Target, a DUF4325 domain-containing protein from Pseudomonadota: MAVQKVLNIAKDFSRYPAGRVVTDGPYSGQGFREEFLVPAMEAGEKFTIDLDGTRGYGSSFLEEAFGGLVREGYSSEKILSLLTFQTNDESLIIEIREYIKDA

Starting binder, an antibody Fv made of a VH and a VL chain: VH: QVQLVQSGAEVKKPGSSVKVSCKASGGSISTQVISWVRQAPGQGLEWMGGIHPLFMLTNYAQKFQGRVTITADESTSTAYMELSSLRSEDTAVYYCARRGYVEVDDDGGSRQPSFIWGQGTTVTVSS VL: QSALTQPASVSASPGQSITISCTGTSSEFFKSGYVSWYQQHPGKAPKLLIFDVNKRPSGVSHRFSGSKSGNTASLTISGLQAEDEADYYCSSRGRSQKEVFGTGTKVTVL

Modelled complex:
Amino acid sequence: MAVQKVLNIAKDFSRYPAGRVVTDGPYSGQGFREEFLVPAMEAGEKFTIDLDGTRGYGSSFLEEAFGGLVREGYSSEKILSLLTFQTNDESLIIEIREYIKDA
Amino acid sequence: QVQLVQSGAEVKKPGSSVKVSCKASGGSISTQVISWVRQAPGQGLEWMGGIHPLFMLTNYAQKFQGRVTITADESTSTAYMELSSLRSEDTAVYYCARRGYVEVDDDGGSRQPSFIWGQGTTVTVSS
Amino acid sequence: QSALTQPASVSASPGQSITISCTGTSSEFFKSGYVSWYQQHPGKAPKLLIFDVNKRPSGVSHRFSGSKSGNTASLTISGLQAEDEADYYCSSRGRSQKEVFGTGTKVTVL
């Protein structure tokens, strides 16, 4: 029905995502969650996260960004119903889904 | 170098609406949050709401929910705040503020917060 | 919704240091780290002094510093100068992207 929005981390946030909380640096998992993911969850629209184009992702970044959504009060079921992922590294999708489910 | 220029002062009657504009000049307004904050005479700063450029998502303070509408027009780099059902208590200076980041190097490896306030728009509500 | 609590006024002589507190209702209030401080001279728009608890934007004097502990953020002005006479506001932005300002503190330089 509506065109699905794409959030490209490398383009829209940083090519160098790193760190857990905002006091760790300008491109932390907390920063990404609060700046992009929470607004997107509140919009309630389906969207795709494009993970390609960065210099990589640390586990603390991914856990804080995505596991942190569960801690903000969004159910894992709602998060996964709204988010899809686009990447050449499918192991990232597995890792992110584990953080969402295990949080 | 970017400046936020707001529309001019307005005098309004109770029950009417006001729409204040906030235009970025001196550069492009990128995908950054625009917030609206007001200050009644002799009073403190009060956050009213904001608009996030990702999906044009609005968020409003509960006090203003239902009376405030915030929009943006990217083609003109202008944000708007409309407050309806005005009362004398709505007499205030209304500020827009841009909250976001600017890149500090060419490779996009770092960014610095950018917080810019408009000059304010005085809205007076009197009969 | 609810405002952050600041002292209504603080005064000191030139050269002294002052600290302005900004207290939320619980220790969870500032965990996100989005604490800012603003200076406002009469008739002017606010000016950002501190963002992200303790960071200074370019052009802001090192005399201004910020910190937080539990549900309280603090702004310290060292080496107080006449031009520091102004109103000061803290703000906090939570996980919901909603922002709350403090009640404001009038600083008087004696």
């Amino acid at each position: 029905m509506a065109v699905q929005k794409v959030l490209n981390i490398a383009k829209d946030f940083s090519r160098y995502p790193a760190g857990r909380v905002v006091t760790d640096g300008p491109y932390s998992g907390q920063g990404f969650r609060e700046e992009f993911l929470v607004p997107a969850m509140e919009a309630g629209e389906k969207f795709t996260i494009d993970l390609d184009g960065t210099r990589g992702y640390g586990s603390s970044f991914l856990e804080e960004a995505f596991g942190g959504l569960v801690r903000e009060g969004y159910s894992s079921e709602k998060i996964l119903s709204l988010l899809t992922f686009q990447t050449n590294d499918e192991s990232l999708i597995i890792e992110i889904r584990e953080y969402i489910k295990d949080a | 170098q970017v400046q936020l220029v707001q529309s001019g002062a307005e005098v309004k009657k109770p029950g009417s609406s006001v729409k204040v504009s906030c235009k970025a000049s001196g550069g492009s307004i990128s995908t950054q949050v625009i917030s609206w904050v007001r200050q009644a005479p002799g009073q403190g700063l009060e956050w009213m709401g904001g608009i996030h450029p990702l999906f044009m998502l609005t968020n409003y303070a509960q006090k203003f929910q239902g009376r405030v509408t915030i929009t943006a027009d990217e083609s003109t780099s202008t944000a708007y705040m409309e407050l309806s059902s005005l009362r004398s208590e709505d007499t205030a200076v209304y500020y827009c503020a841009r909250r976001g980041y600017v890149e500090v190097d060419d490779d996009g490896g770092s960014r610095q917060p950018s917080f810019i306030w408009g000059q304010g728009t005085t809205v007076t509500v009197s009969s | 919704q609810s405002a952050l609590t600041q002292p209504a006024s603080v005064s000191a002589s030139p050269g002294q240091s002052i600290t302005i507190s900004c207290t939320g209702t619980s220790s969870e209030f500032f965990k996100s780290g989005y604490v800012s401080w603003y200076q406002q001279h009469p008739g002017k728009a606010p000016k950002l002094l501190i963002f992200d608890v303790n960071k200074r934007p370019s052009g802001v004097s090192h005399r201004f510093s910020g910190s937080k502990s539990g549900n309280t953020a603090s702004l310290t002005i060292s080496g107080l100068q006449a031009e520091d006479e102004a109103d000061y506001y803290c703000s906090s932005r939570g996980r919901s992207q909603k922002e709350v300002f403090g009640t404001g503190t009038k600083v008087t330089v004696l």

Residues are numbered sequentially along each chain shown, not by an antibody scheme. Everything below, structures and outcomes alike, comes from a structure prediction model rather than from measurement, and may not reflect real binding.

The modelled site is mostly helical. It mixes nonpolar target residues (F36, P39, A40) with acidic ones (E34, E35, E42, E72), and has basic K5 and K11 and the loop residues P26 and Y27 nearby. In the starting pose, VH reaches it through CDR-H2, where H52, L54, F55 and L57 lie along the helix that holds F36 and P39, and through CDR-H3, where R111 pairs with target E35 and meets P26 and Y27. VL adds Y34, R95 and Q97, all near target E34. This starting binder is the first incumbent, the design each new one has to beat.

## Design 1: VH F55Q, VL G33Y and Y34A

Do F55Q in VH and G33Y with Y34A in VL weaken or strengthen binding to the target? They are predicted to weaken it, and the incumbent stays. Before the changes, VH F55 (CDR-H2) sits against target A40. In CDR-L1, VL Y34 rests on target V22 and E34 and hydrogen-bonds to E34, while its neighbour G33 only grazes V22. Afterwards the model settles on no reliable placement for the three new side chains, so there are no new contacts to compare. Two aromatic rings are lost together, which may matter, but the three changes can't be separated.

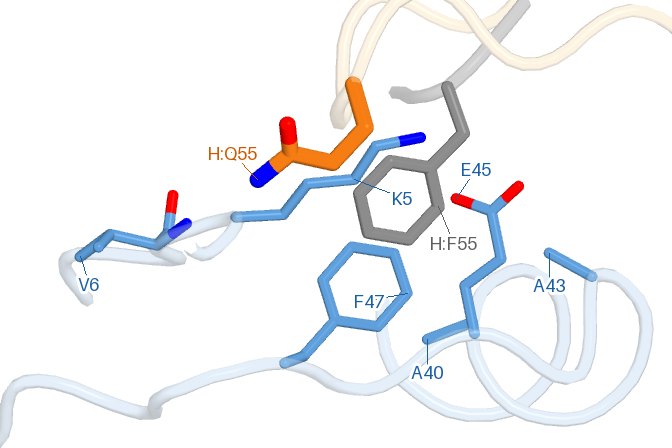
F55Q in VH, with the old side chain in gray, the new one in orange and target residues, including A40, A43 and F47, in blue. Only one of the repeated predictions is pictured each time, with dashes for its possible hydrogen bonds; the discussion ignores those that don't recur across predictions.

## Design 2: VH P113K, VL K55Q

What's the verdict on P113K in VH with K55Q in VL? Favourable: binding is predicted to improve, and this design becomes the incumbent. In CDR-H3, P113 has no lasting contact with the target, and K113 now just reaches target P26. In CDR-L2, K55 only brushes V22, while Q55 lightly touches V22, T23, G25 and P26. The whole pose also shifts: VH L54 moves from target F36 to K5 and A40, and VH R111 now lies along K11 and D12. With so much moving at once, the contacts don't show which change deserves the credit.

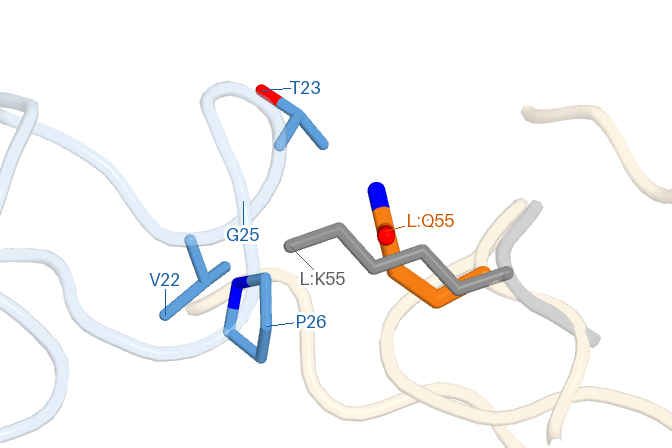
K55Q in VL, with the old binder laid onto the new pose, beside target V22, T23, G25 and P26.

## Design 3: VH T31D, VL Y34R

Is the variant with T31D in VH and Y34R in VL a poorer binder of the target than the incumbent? No, it is predicted to be an equivalent one, so the incumbent stays. VL R34 still rests on target V22 and E34, and swaps the tyrosine's hydrogen bond for salt bridges with E34 and E35. In CDR-H1, T31 lightly touches target D12, and D31 puts a second negative charge beside it. An attraction gained in VL may be offset by a repulsion added in VH, though the pair isn't tested apart.

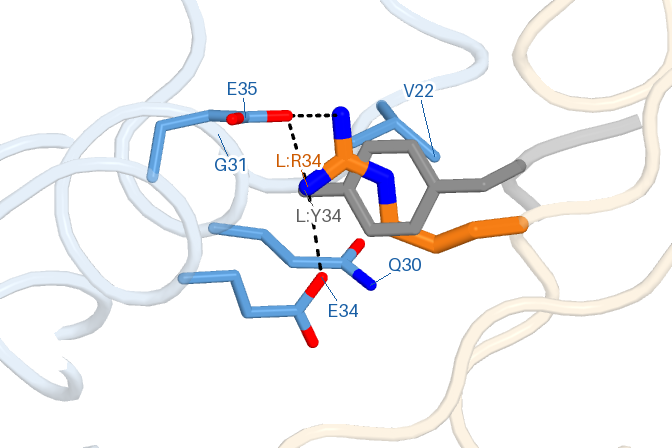
Y34R in VL, near target V22, E34 and E35.

## Design 4: VH R111L, VL Y34F

Could you kindly advise me whether R111L in VH plus Y34F in VL weakens or strengthens the grip of this binder on the target? Neither; the grip is predicted to be essentially unchanged, and the incumbent stays. VH R111 (CDR-H3) lies against target K11 and D12, with its side chain hydrogen-bonded to the backbone of K11. L111 gives up that bond but covers D12 and F13, and its own backbone keeps its hydrogen bond to Y27. VL F34 loses the tyrosine's hydrogen bond to E34, yet still lies on E34 and E35. New nonpolar contact may make up for the lost polar contact.

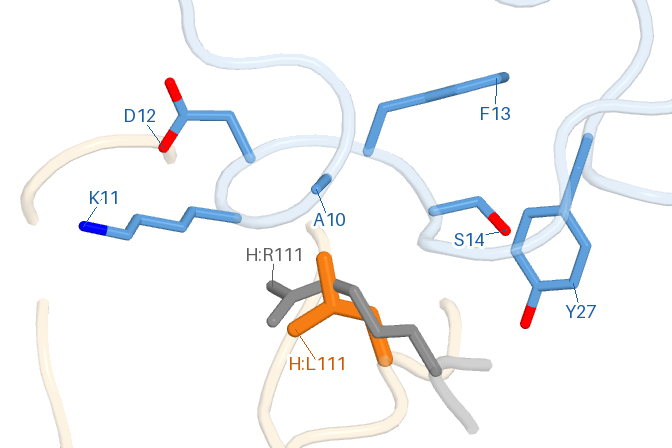
R111L in VH, near target K11, D12, F13 and Y27.

## Design 5: VH L54D and G108S

I would be grateful to learn whether the L54D and G108S variant, both changes in VH, is expected to keep, gain or lose binding to the target. It is likely to lose binding, and the incumbent stays. L54 (CDR-H2) nestles against target K5 and A40, whereas D54 only skims K5. Nearby, VH H52 loses its hydrogen bond to the backbone of E35. In CDR-H3, G108 and S108 both make only faint contact, first with R15 and then with Y16. A charged side chain probably suits the nonpolar surface at A40 poorly, but G108S can't be cleared of blame.

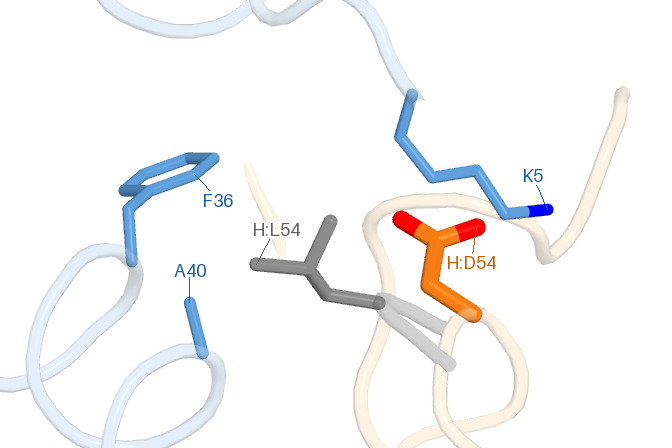
L54D in VH, near target K5, F36 and A40.

## Design 6: VH L54V and R111V, VL Y34W

Do L54V and R111V in VH, with Y34W in VL, weaken or strengthen binding to the target? Neither; it is predicted to hold steady, and the incumbent stays. V54 is smaller than leucine and only lightly touches target K5 and L7. V111 loses the arginine's contacts with K11 and D12, but rests on Y27 and keeps the backbone hydrogen bond there. VL W34 spreads over V22, G31, E34 and E35 and retains the hydrogen bond to E34. The broad tryptophan may compensate for the two trimmed side chains in VH.

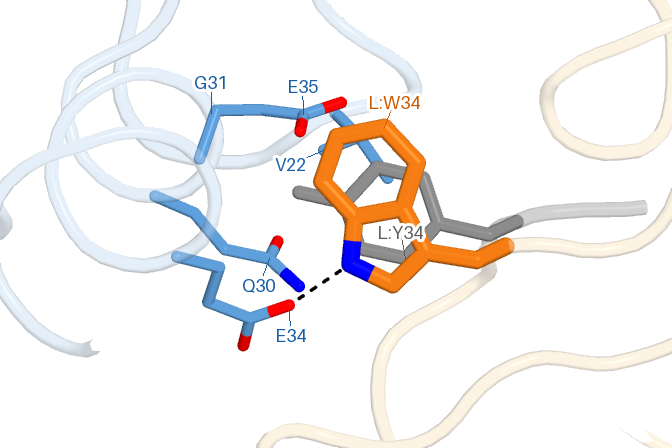
Y34W in VL, near target V22, G31, E34 and E35.

## Design 7: VH R111L

What's the verdict on R111L in VH, this time on its own? Neutral: binding is predicted to be unchanged, and the incumbent stays. The side chain leaves target K11 and D12 and settles on F13, while the backbone hydrogen bond to Y27 survives. The trade looks like polar contact for nonpolar contact, at no clear cost. Because nothing else changes, this is a clean reading: in this incumbent, the arginine's charge at 111 doesn't seem essential.

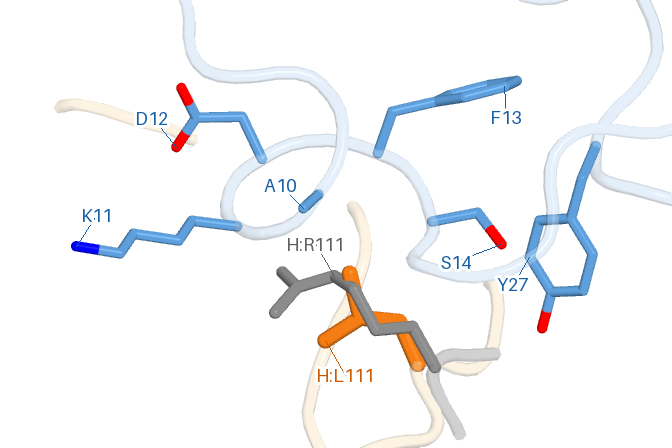
R111L in VH, near target K11, D12, F13 and Y27.

## Design 8: VH M56D and Q112I, VL Y34F

Is the variant with M56D and Q112I in VH and Y34F in VL a poorer binder of the target than the incumbent? No, it is predicted to be a better one, and it becomes the incumbent. M56 (CDR-H2) makes no lasting contact, while D56 forms a salt bridge with target K5. In CDR-H3, residue 112 grazes Y27 before and after. VL F34 again trades the hydrogen bond to E34 for contact with E34 and E35. VH F55 also picks up P39. Pairing opposite charges at K5 is the plainest gain, but the three changes arrive together and the credit stays shared.

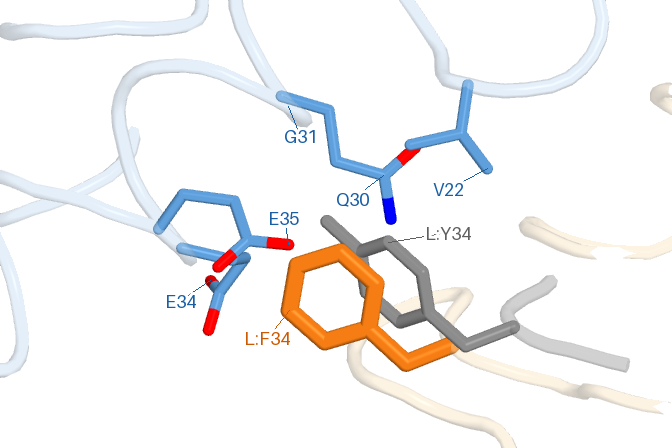
Y34F in VL, near target V22, E34 and E35.

## Design 9: VH F55I, VL R95N

Could you kindly advise me whether F55I in VH plus R95N in VL weakens or strengthens the grip of this binder on the target? It is predicted to weaken it by a wide margin, and the incumbent stays. F55 covers target F36, P39 and A40; I55 loses F36, though it keeps P39 and A40 and reaches F47. In CDR-L3, R95 forms salt bridges with E34 and E72, and N95 is left with a hydrogen bond to E72 and contact with V38. Losing a positive charge among acidic residues probably hurts, as may losing the ring, but their shares are unknown.

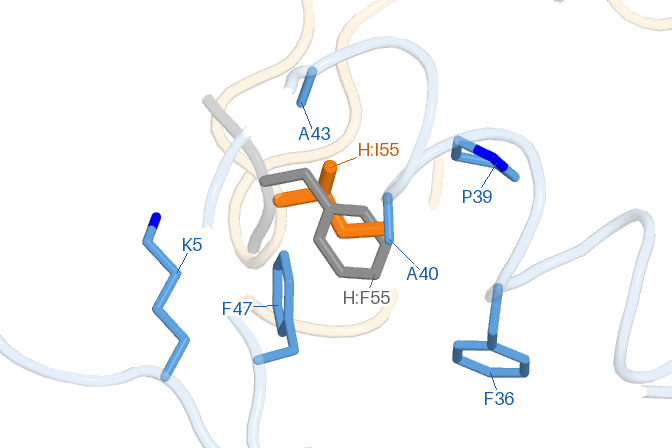
F55I in VH, near target F36, P39, A40 and F47.

## Design 10: VH R99F, G108L and R111Y

I would be grateful to learn whether the R99F, G108L and R111Y variant, all in VH, is expected to keep, gain or lose binding to the target. It is likely to lose a great deal of it, and the incumbent stays. All three sit in CDR-H3. R99 holds target E35 in a salt bridge, while F99 merely rests against it. L108 gains a backbone hydrogen bond to R15. Y111 keeps the hydrogen bonds to K11 and Y27 but no longer covers D12 and F13. The lost charge pair with E35 is a likely contributor, not a proven one.

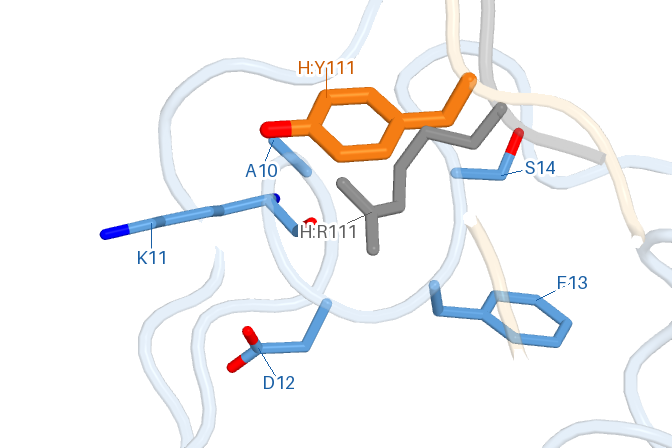
R111Y in VH, near target K11, D12 and F13.

## Design 11: VH D56K and G108D

Do D56K and G108D in VH weaken or strengthen binding to the target? They are predicted to weaken it, and the incumbent stays. D56 forms a salt bridge with target K5, and K56 sets a second positive charge beside that lysine. Meanwhile D108 gains a backbone hydrogen bond to R15 and another hydrogen bond to Y16, so added bonds alone don't rescue the design. Repulsion at K5 is the likeliest reason, although G108D may share the blame.

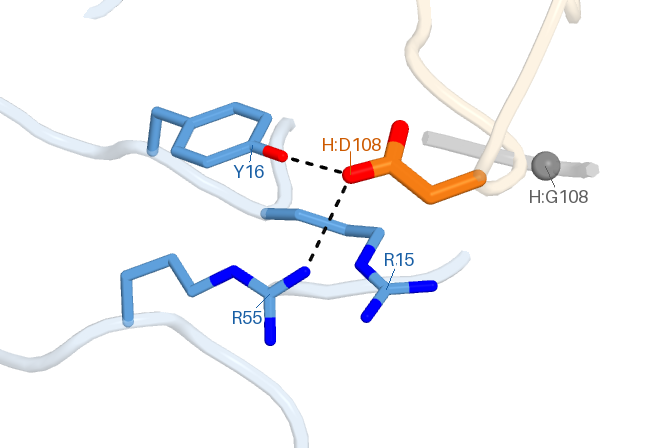
G108D in VH, near target R15, Y16 and R55.

## Design 12: VH R99M, G109A and R111H

What's the verdict on R99M, G109A and R111H in VH? Unfavourable, with much weaker binding predicted, and the incumbent stays. M99 scarcely meets target E35, so the salt bridge from R99 is gone. A109 touches R15 and Y16 as faintly as the glycine does. H111 keeps its hydrogen bonds to K11 and Y27 but drops D12 and F13. Losing the positive charge opposite E35 is again a plausible cause, though residue 111 changes here too.

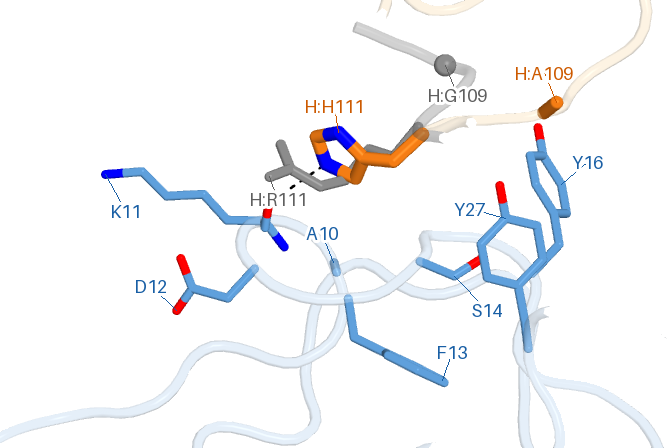
R111H and G109A in VH, near target K11, D12, F13 and Y16.

## Design 13: VH S30R and R111L

Is the S30R and R111L variant, both changes in VH, a poorer binder of the target than the incumbent? No, it is predicted to be a better one, and it becomes the incumbent. S30 (CDR-H1) makes no lasting contact, while R30 forms a salt bridge with target D12. L111 gives up the hydrogen bond to the backbone of K11, but still lies on K11 and D12 and keeps its backbone bond to Y27. R111L alone was neutral in an earlier incumbent, so the new charge pair is the likelier source of the gain, if the change of background doesn't matter.

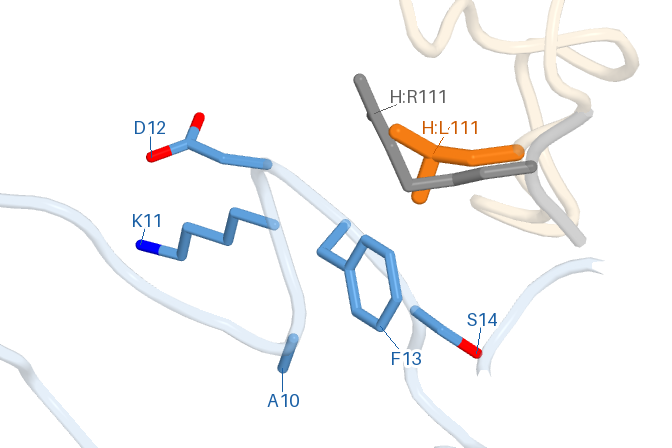
R111L in VH, near target K11, D12 and F13.

## Design 14: VH H52F

Could you kindly advise me whether H52F in VH weakens or strengthens the grip of this binder on the target? It is predicted to strengthen it, and this design becomes the incumbent. H52 (CDR-H2) rests on target P39 alone, and F52 covers both F36 and P39. A nonpolar aromatic ring probably suits this nonpolar pair better than histidine does. VL D52 and V53 lose their contacts with V22 and T23, evidently at no net cost. As the only change, H52F earns the credit.

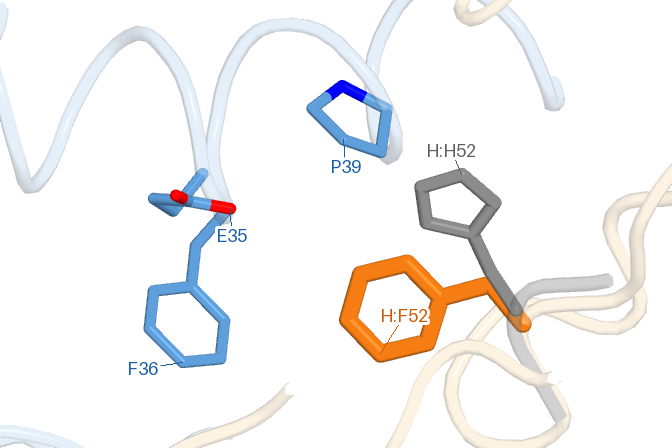
H52F in VH, near target E35, F36 and P39.

## Design 15: VH L57G, VL F34D

I would be grateful to learn whether the variant with L57G in VH and F34D in VL is expected to keep, gain or lose binding to the target. It is likely to keep it, and the incumbent stays. L57 (CDR-H2) lies over target P39, E42 and A43, and G57 touches nothing lastingly. VL F34 rests on E34 and E35, while D34 keeps only a backbone hydrogen bond to E34. On these contacts a loss would seem natural. Small gains elsewhere, such as VH Y101 bonding to the backbone of P26, don't clearly explain why none is predicted.

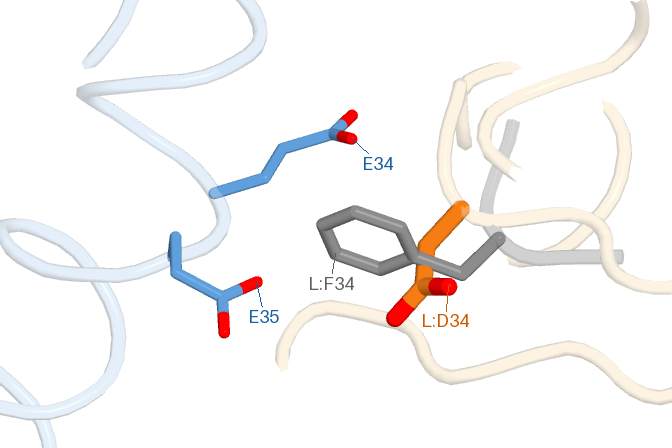
F34D in VL, near target E34 and E35.

## Design 16: VH F55I and L111T

Do F55I and L111T in VH weaken or strengthen binding to the target? They are predicted to weaken it, and the incumbent stays. F55 covers target F36, P39, A40 and F47, and I55 holds only P39 and F47. T111 moves from K11 and D12 to F13, gaining a hydrogen bond to its backbone and keeping the one to Y27. The smaller, ringless isoleucine probably fills the nonpolar patch less well, but L111T may contribute.

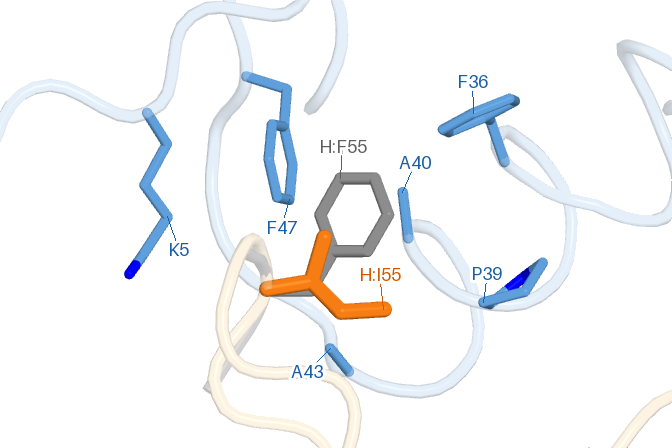
F55I in VH, near target F36, P39, A40 and F47.

## The best design

The overall best is the H52F design. It carries S30R, H52F, M56D, R111L, Q112I and P113K in VH, and Y34F and K55Q in VL, and is predicted to bind far better than the start.

Final binder: VH: QVQLVQSGAEVKKPGSSVKVSCKASGGSIRTQVISWVRQAPGQGLEWMGGIFPLFDLTNYAQKFQGRVTITADESTSTAYMELSSLRSEDTAVYYCARRGYVEVDDDGGSLIKSFIWGQGTTVTVSS VL: QSALTQPASVSASPGQSITISCTGTSSEFFKSGFVSWYQQHPGKAPKLLIFDVNQRPSGVSHRFSGSKSGNTASLTISGLQAEDEADYYCSSRGRSQKEVFGTGTKVTVL

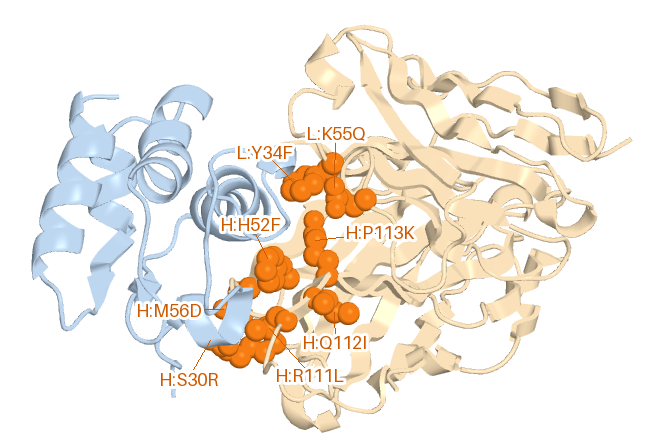
The whole final complex, with the target in pale blue, the binder in pale orange and the side chains that differ from the start as orange spheres.

## What this target wants from a binder

The predictions favour an aromatic, nonpolar CDR-H2 over target F36, P39, A40 and F47. Phenylalanine at VH 52 has the clearest support, since it was tested alone. Phenylalanine at VH 55 is worth keeping: glutamine and isoleucine both coincide with losses there, though always alongside other changes. At VH 54, valine is tolerated, while aspartate appears in a weaker design. L57 makes good contacts, yet losing it alongside a VL change costs nothing overall.

Charges should be matched to their neighbours. The predictions favour a positive residue at VH 99, facing E35, and at VL 95, near E34 and E72; designs that lose either fall far behind, though never through that change alone. A positive residue at VH 30 suits D12, and a negative one at VH 56 suits K5, where lysine appears in a weaker design. In the final pose, VH K113 and VL R93 also pair with E35.

Other positions are more forgiving. VH 111 accepts leucine without loss, and valine in a steady combination; tyrosine, histidine and threonine appear only in weaker designs, with other changes present. VL 34 tolerates phenylalanine, tryptophan, arginine and even aspartate in steady or better combinations. VH G108 is best left alone for now, since serine, leucine and aspartate all sit in weaker designs, none tested singly.

What to avoid, then, is trimming or polarising the ring at VH 55, removing positive charge near the glutamates, placing lysine beside K5, and counting a new hydrogen bond as a gain in itself.